# Fitting a nanobody to a bacterial plasmid stabilization protein

How do you bind a surface that is both oily and charged? Our site, on a bacterial plasmid stabilization protein, mixed phenylalanines, leucines and isoleucines with acidic and basic side chains, across helices and a strand. A binder had to cover hydrophobic surface without leaving polar groups buried and unpaired.

Here was the target: MIIEFLDEAEQELFEAAYWYESKEAGLGIRFRNEIFHILNRIIDDPLLWRERTGGYRRVNCLIFPYFVPFFIRGNKIIIAAIAHDHRKPGYWKSRA

And here was the starting nanobody: EVQLVESGGGLVQAGGSLRLSCVASGIDVGTDWMAWYRQPPGNERDWVATILRRIINYADSVKGRFTVSRDNAKNTLYLQMNSLEPEDTATYYCWDKNRKIWGQGTLVTVSS

This is the structural model for those sequences.
Amino acid sequence: MIIEFLDEAEQELFEAAYWYESKEAGLGIRFRNEIFHILNRIIDDPLLWRERTGGYRRVNCLIFPYFVPFFIRGNKIIIAAIAHDHRKPGYWKSRA
Amino acid sequence: EVQLVESGGGLVQAGGSLRLSCVASGIDVGTDWMAWYRQPPGNERDWVATILRRIINYADSVKGRFTVSRDNAKNTLYLQMNSLEPEDTATYYCWDKNRKIWGQGTLVTVSS
């Protein structure tokens, strides 16, 4: 299966990593590394993560208050957001 | 079919520069999760750099000397290698992580 990283998700990753880096040198790199660890888990076994109401799946960050919602569309894994836990629930659902 | 074709390798003196190209077909270089690897003579393949969209990570051994870039119009991934050292001698491979496809490799030899 093929990971497709949406423009909005990419922008959210950059913004979050930049913000963390501004708070502590190296923290933005650690955030980015956590997200890429999650992407590796998703591509290795995308069906491991249960399908939720609305047809999406998600993986939570271990340390950071973020999660990665994704959709499976045919042979594509669509990374819909790098979403902060406290943003409006499901704000990214219209992206897919 | 995905195909990756590397080029730009050759013989270069220490301190010199080379730019490698990976011309891709059957994928979108601008969106696929891709990497550069290298295999020194008689050794295993080592990771060099990864690119996903605009996010690029480098191995510590090449950081500050190597730069990944791409040209979406040509569907081509580049590796700019500066300040080359004899230890950089290797066959360099382009890798598509989404498709798990290797290119054929291009040989870089750095002489003293």
């Amino acid at each position: 299966m093929i990971i497709e990283f949406l423009d909005e998700a990419e922008q959210e990753l950059f913004e979050a990593a930049y913000w963390y880096e501004s708070k502590e040198a190296g923290l933005g790199i650690r955030f980015r590394n956590e997200i890429f660890h999650i992407l590796n888990r998703i591509i290795d076994d995308p069906l491991l993560w249960r399908e939720r109401t609305g047809g999406y799946r998600r993986v939570n960050c271990l340390i950071f208050p973020y999660f990665v919602p994704f959709f499976i569309r045919g042979n594509k894994i669509i990374i819909a957001a790098i979403a902060h836990d406290h943003r409006k629930p499901g704000y990214w659902k219209s992206r897919a | 079919e995905v195909q990756l074709v590397e080029s730009g390798g050759g013989l270069v003196q220490a301190g010199g520069s080379l730019r490698l190209s990976c011309v891709a077909s059957g994928i979108d270089v601008g969106t696929d999760w891709m990497a550069w690897y290298r295999q020194p003579p008689g050794n295993e393949r080592d990771w060099v750099a990864t690119i996903l969209r605009r996010i690029i990570n480098y191995a510590d051994s090449v950081k500050g000397r190597f730069t990944v870039s791409r040209d979406n119009a040509k569907n081509t991934l580049y590796l700019q290698m500066n300040s080359l050292e004899p230890e950089d001698t290797a066959t360099y491979y382009c890798w598509d992580k989404n498709r798990k496809i290797w290119g054929q490799g291009t040989l870089v030899t750095v002489s003293s």

Numbering runs sequentially along each chain, not by an antibody scheme. Nothing was measured in a lab: a model predicted the structures, and its rating of each interface decided the outcomes.

At the outset, the binder's CDR1 laid Trp33 against target Ile3, Phe36, Leu39 and Asn40. CDR2 brought Arg53 and Arg54 to target Glu10, while CDR3 reached the target's N-terminal strand. A script chose the swaps, making each mutant from the running best.

## 1. p.Asn57Trp

The first mutant, p.Asn57Trp in CDR2, was expected to be a much stronger binder. Asparagine had only grazed target Arg32. Tryptophan hydrogen-bonded to that residue's backbone and lay against target Phe36 and Leu39, probably profiting from a ring that offers both a donor and a broad hydrophobic face. Around target Phe36, the binder's framework Trp47 gained contact as Leu52 and Ile55 lost it. This became the running best.

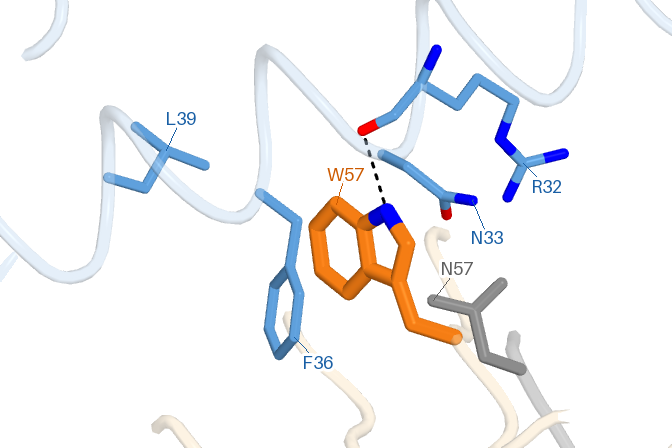
Here is p.Asn57Trp, with the old side chain gray, the new one orange, and target Arg32, Asn33, Phe36 and Leu39 blue. These views use one predicted model apiece and draw its polar contacts as dashes; the description keeps to bonds found in a majority of the models.

## 2. p.Trp57Gln

At the same position, p.Trp57Gln was predicted to destabilize the complex greatly. Glutamine still met target Phe36 and hydrogen-bonded to Asn33, but gave up Leu39 and the Arg32 backbone. Apparently a new polar contact could not replace the large ring, and tryptophan stayed.

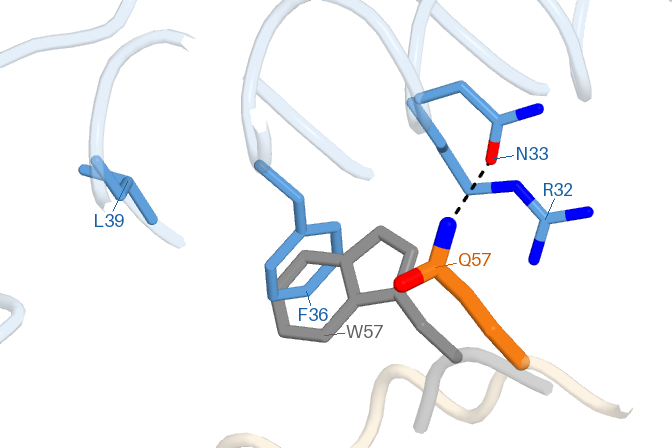
This view places p.Trp57Gln among target Arg32, Asn33, Phe36 and Leu39.

## 3. p.Arg53Leu

With p.Arg53Leu in CDR2, the nanobody was expected to be a far weaker binder. Arginine had formed salt bridges with target Asp7 and Glu10 and a hydrogen bond to the Phe5 backbone. Leucine's side chain can do neither, which may explain why the mutant could not be placed reliably. Arginine was retained.

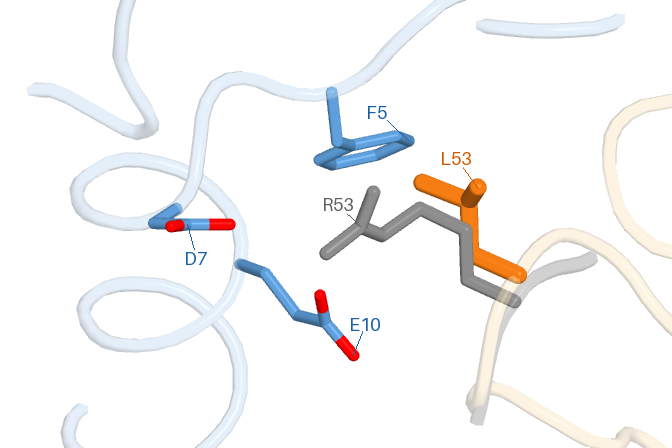
Target Phe5, Asp7 and Glu10 appear beside p.Arg53Leu.

## 4. p.Ile55Leu/p.Ile56Leu/p.Lys97Arg

Together, p.Ile55Leu/p.Ile56Leu/p.Lys97Arg were predicted to stabilize the complex. In CDR2, Leu55 kept target Phe5, Leu13 and Phe14 but left Glu10, and Leu56 preserved a backbone hydrogen bond to target Arg32. In CDR3, Arg97 retained lysine's contact with target Ile43 and salt bridge to Asp44, adding a hydrogen bond to Asn40.

Elsewhere, binder Asn98 gained a hydrogen bond to the target's Ile3 backbone, while binder Trp57 lost target Leu39. The added bonds may have helped, but no swap was tested alone. All three were carried forward.

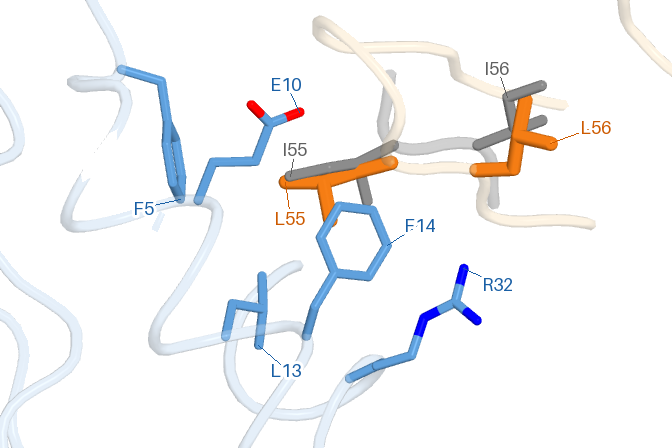
We see p.Ile55Leu/p.Ile56Leu with target Phe5, Glu10, Leu13, Phe14 and Arg32.

## 5. p.Trp57Tyr/p.Asn98Tyr/p.Arg99Trp

The mutant p.Trp57Tyr/p.Asn98Tyr/p.Arg99Trp was expected to be a much weaker binder and was dropped. Tyr57 touched target Arg32 and Phe36 but lacked tryptophan's hydrogen bond. In CDR3, Tyr98 kept asparagine's contacts and added target Ile43, while Trp99 found no lasting partner. The missing bond was a plausible cause, though any of the swaps could have contributed.

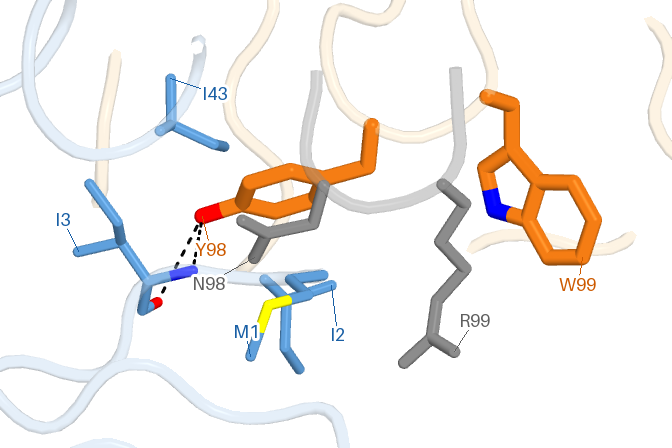
Here p.Asn98Tyr/p.Arg99Trp is drawn with target Met1, Ile2, Ile3 and Ile43.

## 6. p.Trp33Leu/p.Arg97Asn/p.Arg99Leu

Combining p.Trp33Leu/p.Arg97Asn/p.Arg99Leu was predicted to destabilize the complex severely. Trp33 had spanned target Ile3, Phe36, Leu39, Asn40 and Ile43, whereas leucine merely brushed the isoleucines. Asn97 lost the links to target Asn40 and Asp44, and Leu99 made no consistent contact. The shorter side chains at 33 and 97 probably lacked reach, but their effects could not be separated. None was kept.

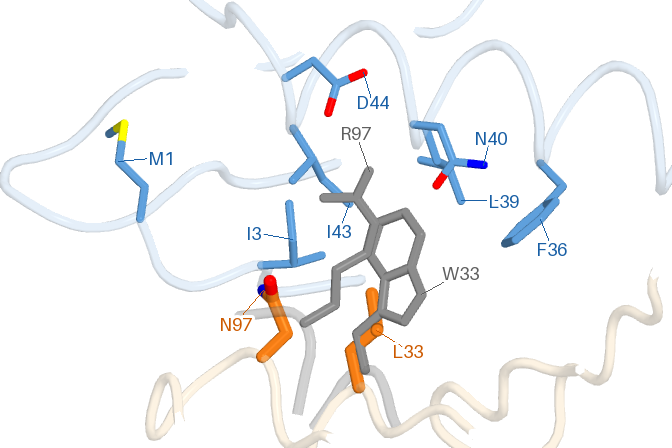
This is p.Trp33Leu/p.Arg97Asn, with target residues including Ile3, Phe36, Asn40, Ile43 and Asp44.

## 7. p.Leu52Phe/p.Arg97Gln

Next, p.Leu52Phe/p.Arg97Gln was expected to be a stronger binder. In CDR2, Leu52 had touched only target Phe5, but phenylalanine extended along the strand over Ile3, Glu4 and Phe5. Gln97 kept target Ile43 while surrendering the hydrogen bond and salt bridge. Binder Leu55 and Trp57 also picked up target Glu10 and Leu39, respectively. Broader packing may have outweighed the polar losses, and the pair entered the running best together.

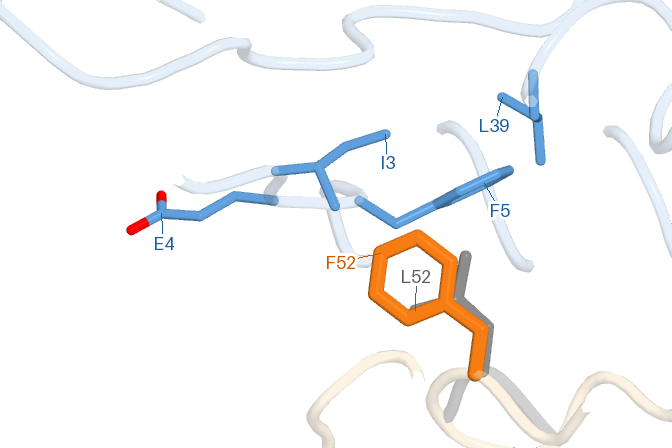
Target Ile3, Glu4, Phe5 and Leu39 accompany p.Leu52Phe.

## 8. p.Arg54Glu

The CDR2 charge reversal p.Arg54Glu was predicted to destabilize the complex sharply. Arg54 had rested on target Phe14 and held Glu10 through both a salt bridge and its own backbone. Glutamate would presumably repel that acid, although no dependable binding geometry emerged to show it. Arginine remained.

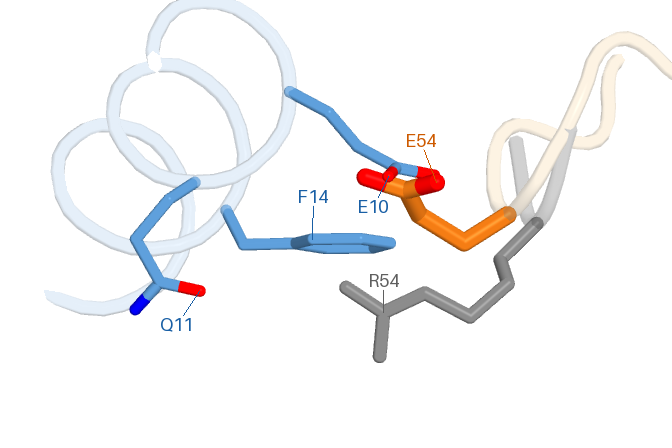
Overlaid on the earlier pose, p.Arg54Glu is shown with target Glu10, Gln11 and Phe14.

## 9. p.Arg54Tyr/p.Gln97Leu

A far weaker binder was expected from p.Arg54Tyr/p.Gln97Leu, which was set aside. Tyrosine removed the charge that paired with target Glu10, and leucine replaced the glutamine beside target Ile43. A need for positive charge at 54 would fit both swaps tried there, but this mutant's placement was uncertain and leucine's share unknown.

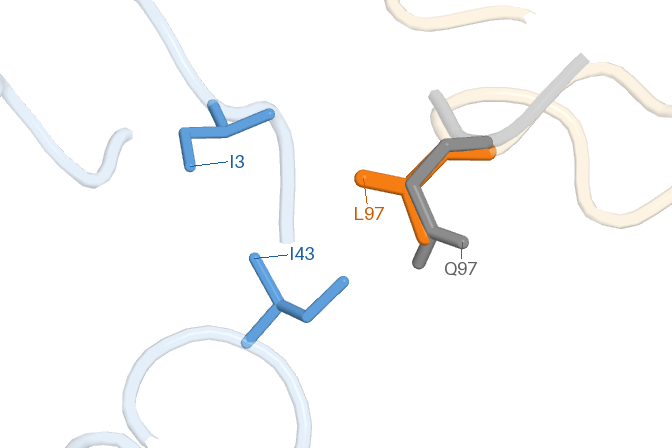
Here p.Gln97Leu is superimposed on the earlier pose, near target Ile3 and Ile43.

## 10. p.Trp57Val

The single swap p.Trp57Val was predicted to destabilize the complex. Valine held on to target Phe36 but lost Leu39 and the Arg32 backbone bond, presumably because it is short and has no side-chain donor. Neighbouring contacts shifted too: binder Arg53 lost its salt bridge to target Glu10, while binder Arg54 gained a hydrogen bond to target Gln11. The running best stood.

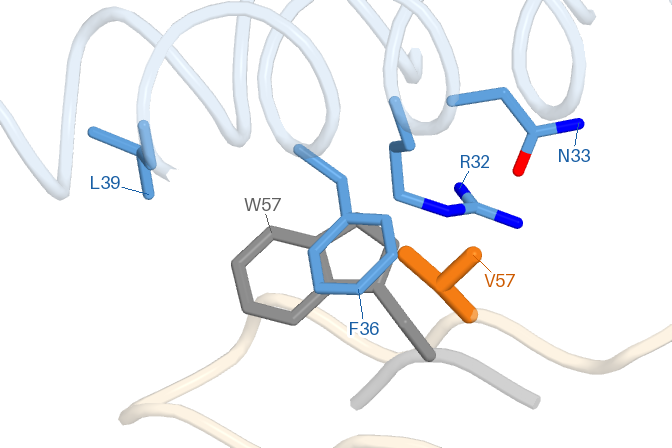
We see p.Trp57Val alongside target Arg32, Asn33, Phe36 and Leu39.

## 11. p.Phe52Val

The p.Phe52Val mutant was expected to be a much weaker binder. Where phenylalanine had covered target Ile3, Glu4 and Phe5, valine made no persistent contact. Leucine had earlier reached part of that strand, so side-chain reach seemed to matter here. Phenylalanine stayed.

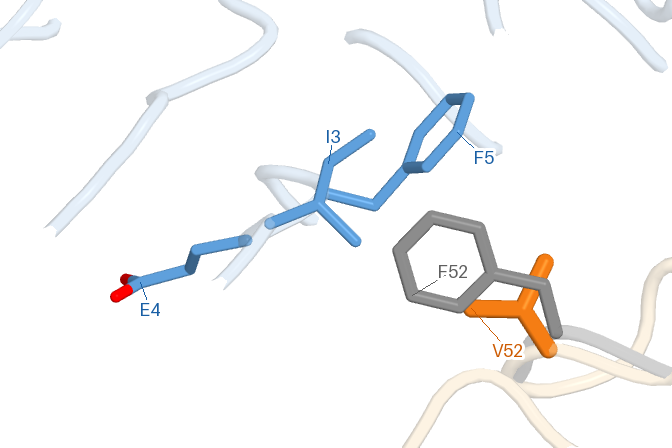
This close-up shows p.Phe52Val with target Ile3, Glu4 and Phe5.

## 12. p.Thr50Val/p.Leu55Tyr

The CDR2 pair p.Thr50Val/p.Leu55Tyr was predicted to destabilize the complex greatly and was discarded. Thr50 had touched target Phe36, and Leu55 had nestled among target Phe5, Glu10, Leu13 and Phe14. Tyrosine may have been too bulky, or threonine's hydroxyl may have mattered. Without a trustworthy structure, the contacts could not settle it.

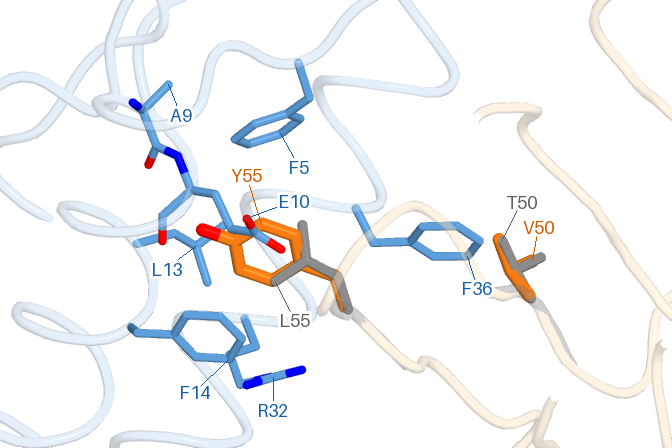
Laid onto the earlier pose, p.Thr50Val/p.Leu55Tyr appears with target residues including Phe5, Leu13, Phe14 and Phe36.

## 13. p.Leu55Glu/p.Trp57Met

With p.Leu55Glu/p.Trp57Met, the nanobody was expected to be a far weaker binder, and its position on the target was unresolved. Glutamate would bring negative charge into a hydrophobic patch beside target Glu10, while methionine could not donate tryptophan's hydrogen bond to target Arg32. Either could have hurt, and neither was kept.

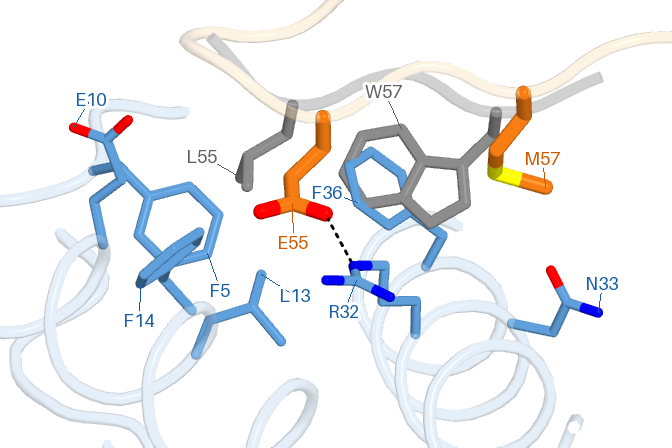
Here is p.Leu55Glu/p.Trp57Met, with target residues including Phe5, Glu10, Leu13, Arg32 and Phe36.

## 14. p.Phe52Leu/p.Arg53Tyr/p.Asn98Asp

The triple swap p.Phe52Leu/p.Arg53Tyr/p.Asn98Asp was predicted to destabilize the complex severely and was rejected. It removed the ring lying on the target strand, the charge facing target Asp7 and Glu10, and the amide beside the target's Ile3 backbone. No convincing arrangement emerged, so these remained only candidate explanations.

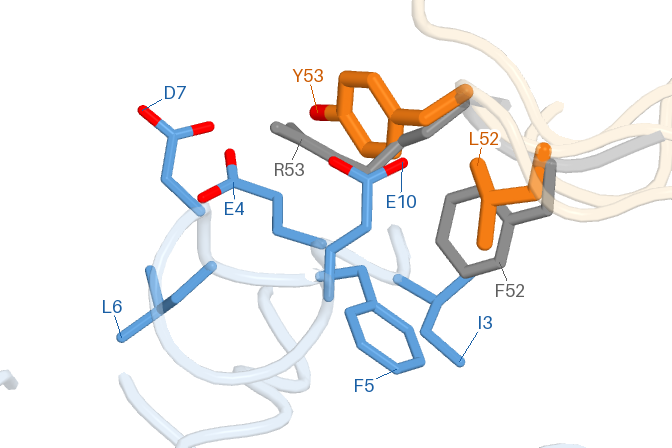
On the earlier pose, p.Phe52Leu/p.Arg53Tyr is drawn with target Ile3 through Asp7 and Glu10.

## 15. p.Arg53Leu/p.Leu56Tyr/p.Asn98Tyr

The mutant p.Arg53Leu/p.Leu56Tyr/p.Asn98Tyr was expected to be a much weaker binder and went no further. It had no reliable placement. Binder Leu56 had only skimmed target Arg32, and binder Asn98 had engaged target Ile2 and Ile3. Since p.Arg53Leu alone had been costly earlier, losing arginine's interactions may have sufficed.

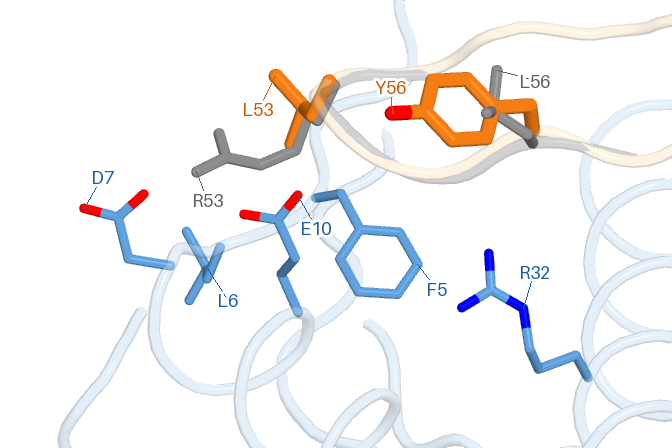
This overlay on the earlier pose shows p.Arg53Leu/p.Leu56Tyr with target Phe5, Leu6, Asp7, Glu10 and Arg32.

## 16. p.Arg53Gly/p.Leu56Arg

Pairing p.Arg53Gly/p.Leu56Arg was predicted to destabilize the complex greatly. Gly53 kept no regular contact, while Arg56 bonded to target Arg32 only through its own backbone. Binder Trp57 and Gln97 also lost target Leu39 and Ile43, respectively. Net charge was unchanged, suggesting that the arginine's location mattered, though glycine may also have loosened the loop. Neither swap was retained.

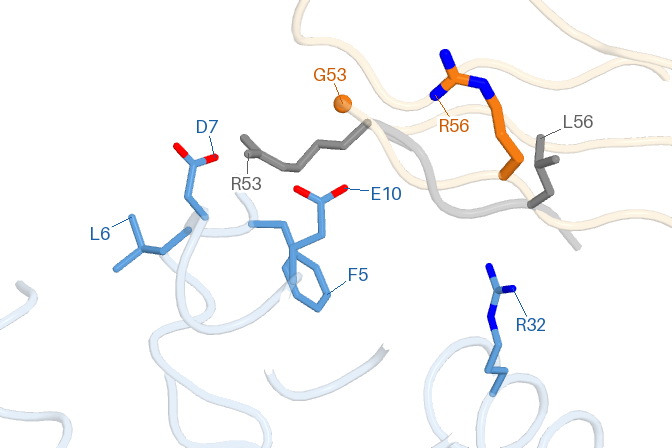
Target Phe5, Leu6, Asp7, Glu10 and Arg32 are shown around p.Arg53Gly/p.Leu56Arg.

## What this target wanted

The overall best was mutant 7, expected to be a much stronger binder than the start, with a confidently predicted interface. Relative to the start, it carried p.Leu52Phe/p.Ile55Leu/p.Ile56Leu/p.Asn57Trp/p.Lys97Gln.

Its sequence was: EVQLVESGGGLVQAGGSLRLSCVASGIDVGTDWMAWYRQPPGNERDWVATIFRRLLWYADSVKGRFTVSRDNAKNTLYLQMNSLEPEDTATYYCWDQNRKIWGQGTLVTVSS

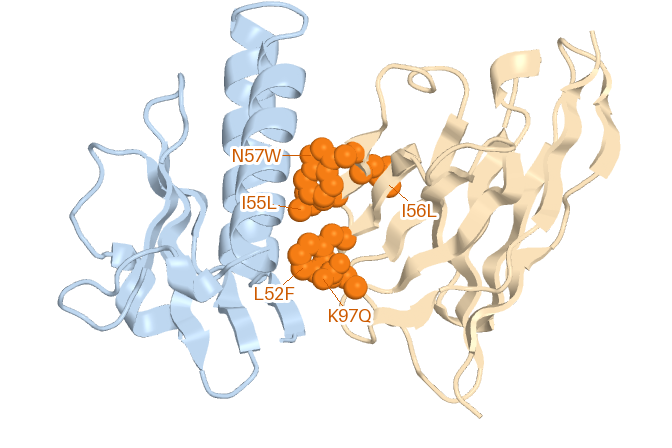
The whole final complex shows the target in pale blue, the binder in pale orange, and side chains changed from the start as orange spheres.

So what should we take home? The predictions favored an interface carried largely by CDR2. Single swaps supported arginines at binder positions 53 and 54, facing the target's Asp7 and Glu10 patch. They also supported Phe52 along the target strand, and Trp57 covering target Phe36 and Leu39 while bonding to the Arg32 backbone.

Combined swaps suggested, less firmly, keeping the binder's broad Trp33, an aliphatic residue at 55, and Asn98 against the target backbone. Position 97 could do without its salt bridge, at least alongside Phe52.

The predictions disfavored removing either CDR2 arginine, shrinking the side chains at 52 or 57, and, more tentatively, putting an acid or a bulky ring at 55. They favored large rings on the target's hydrophobic surfaces, with positive charge placed directly against its acidic patch.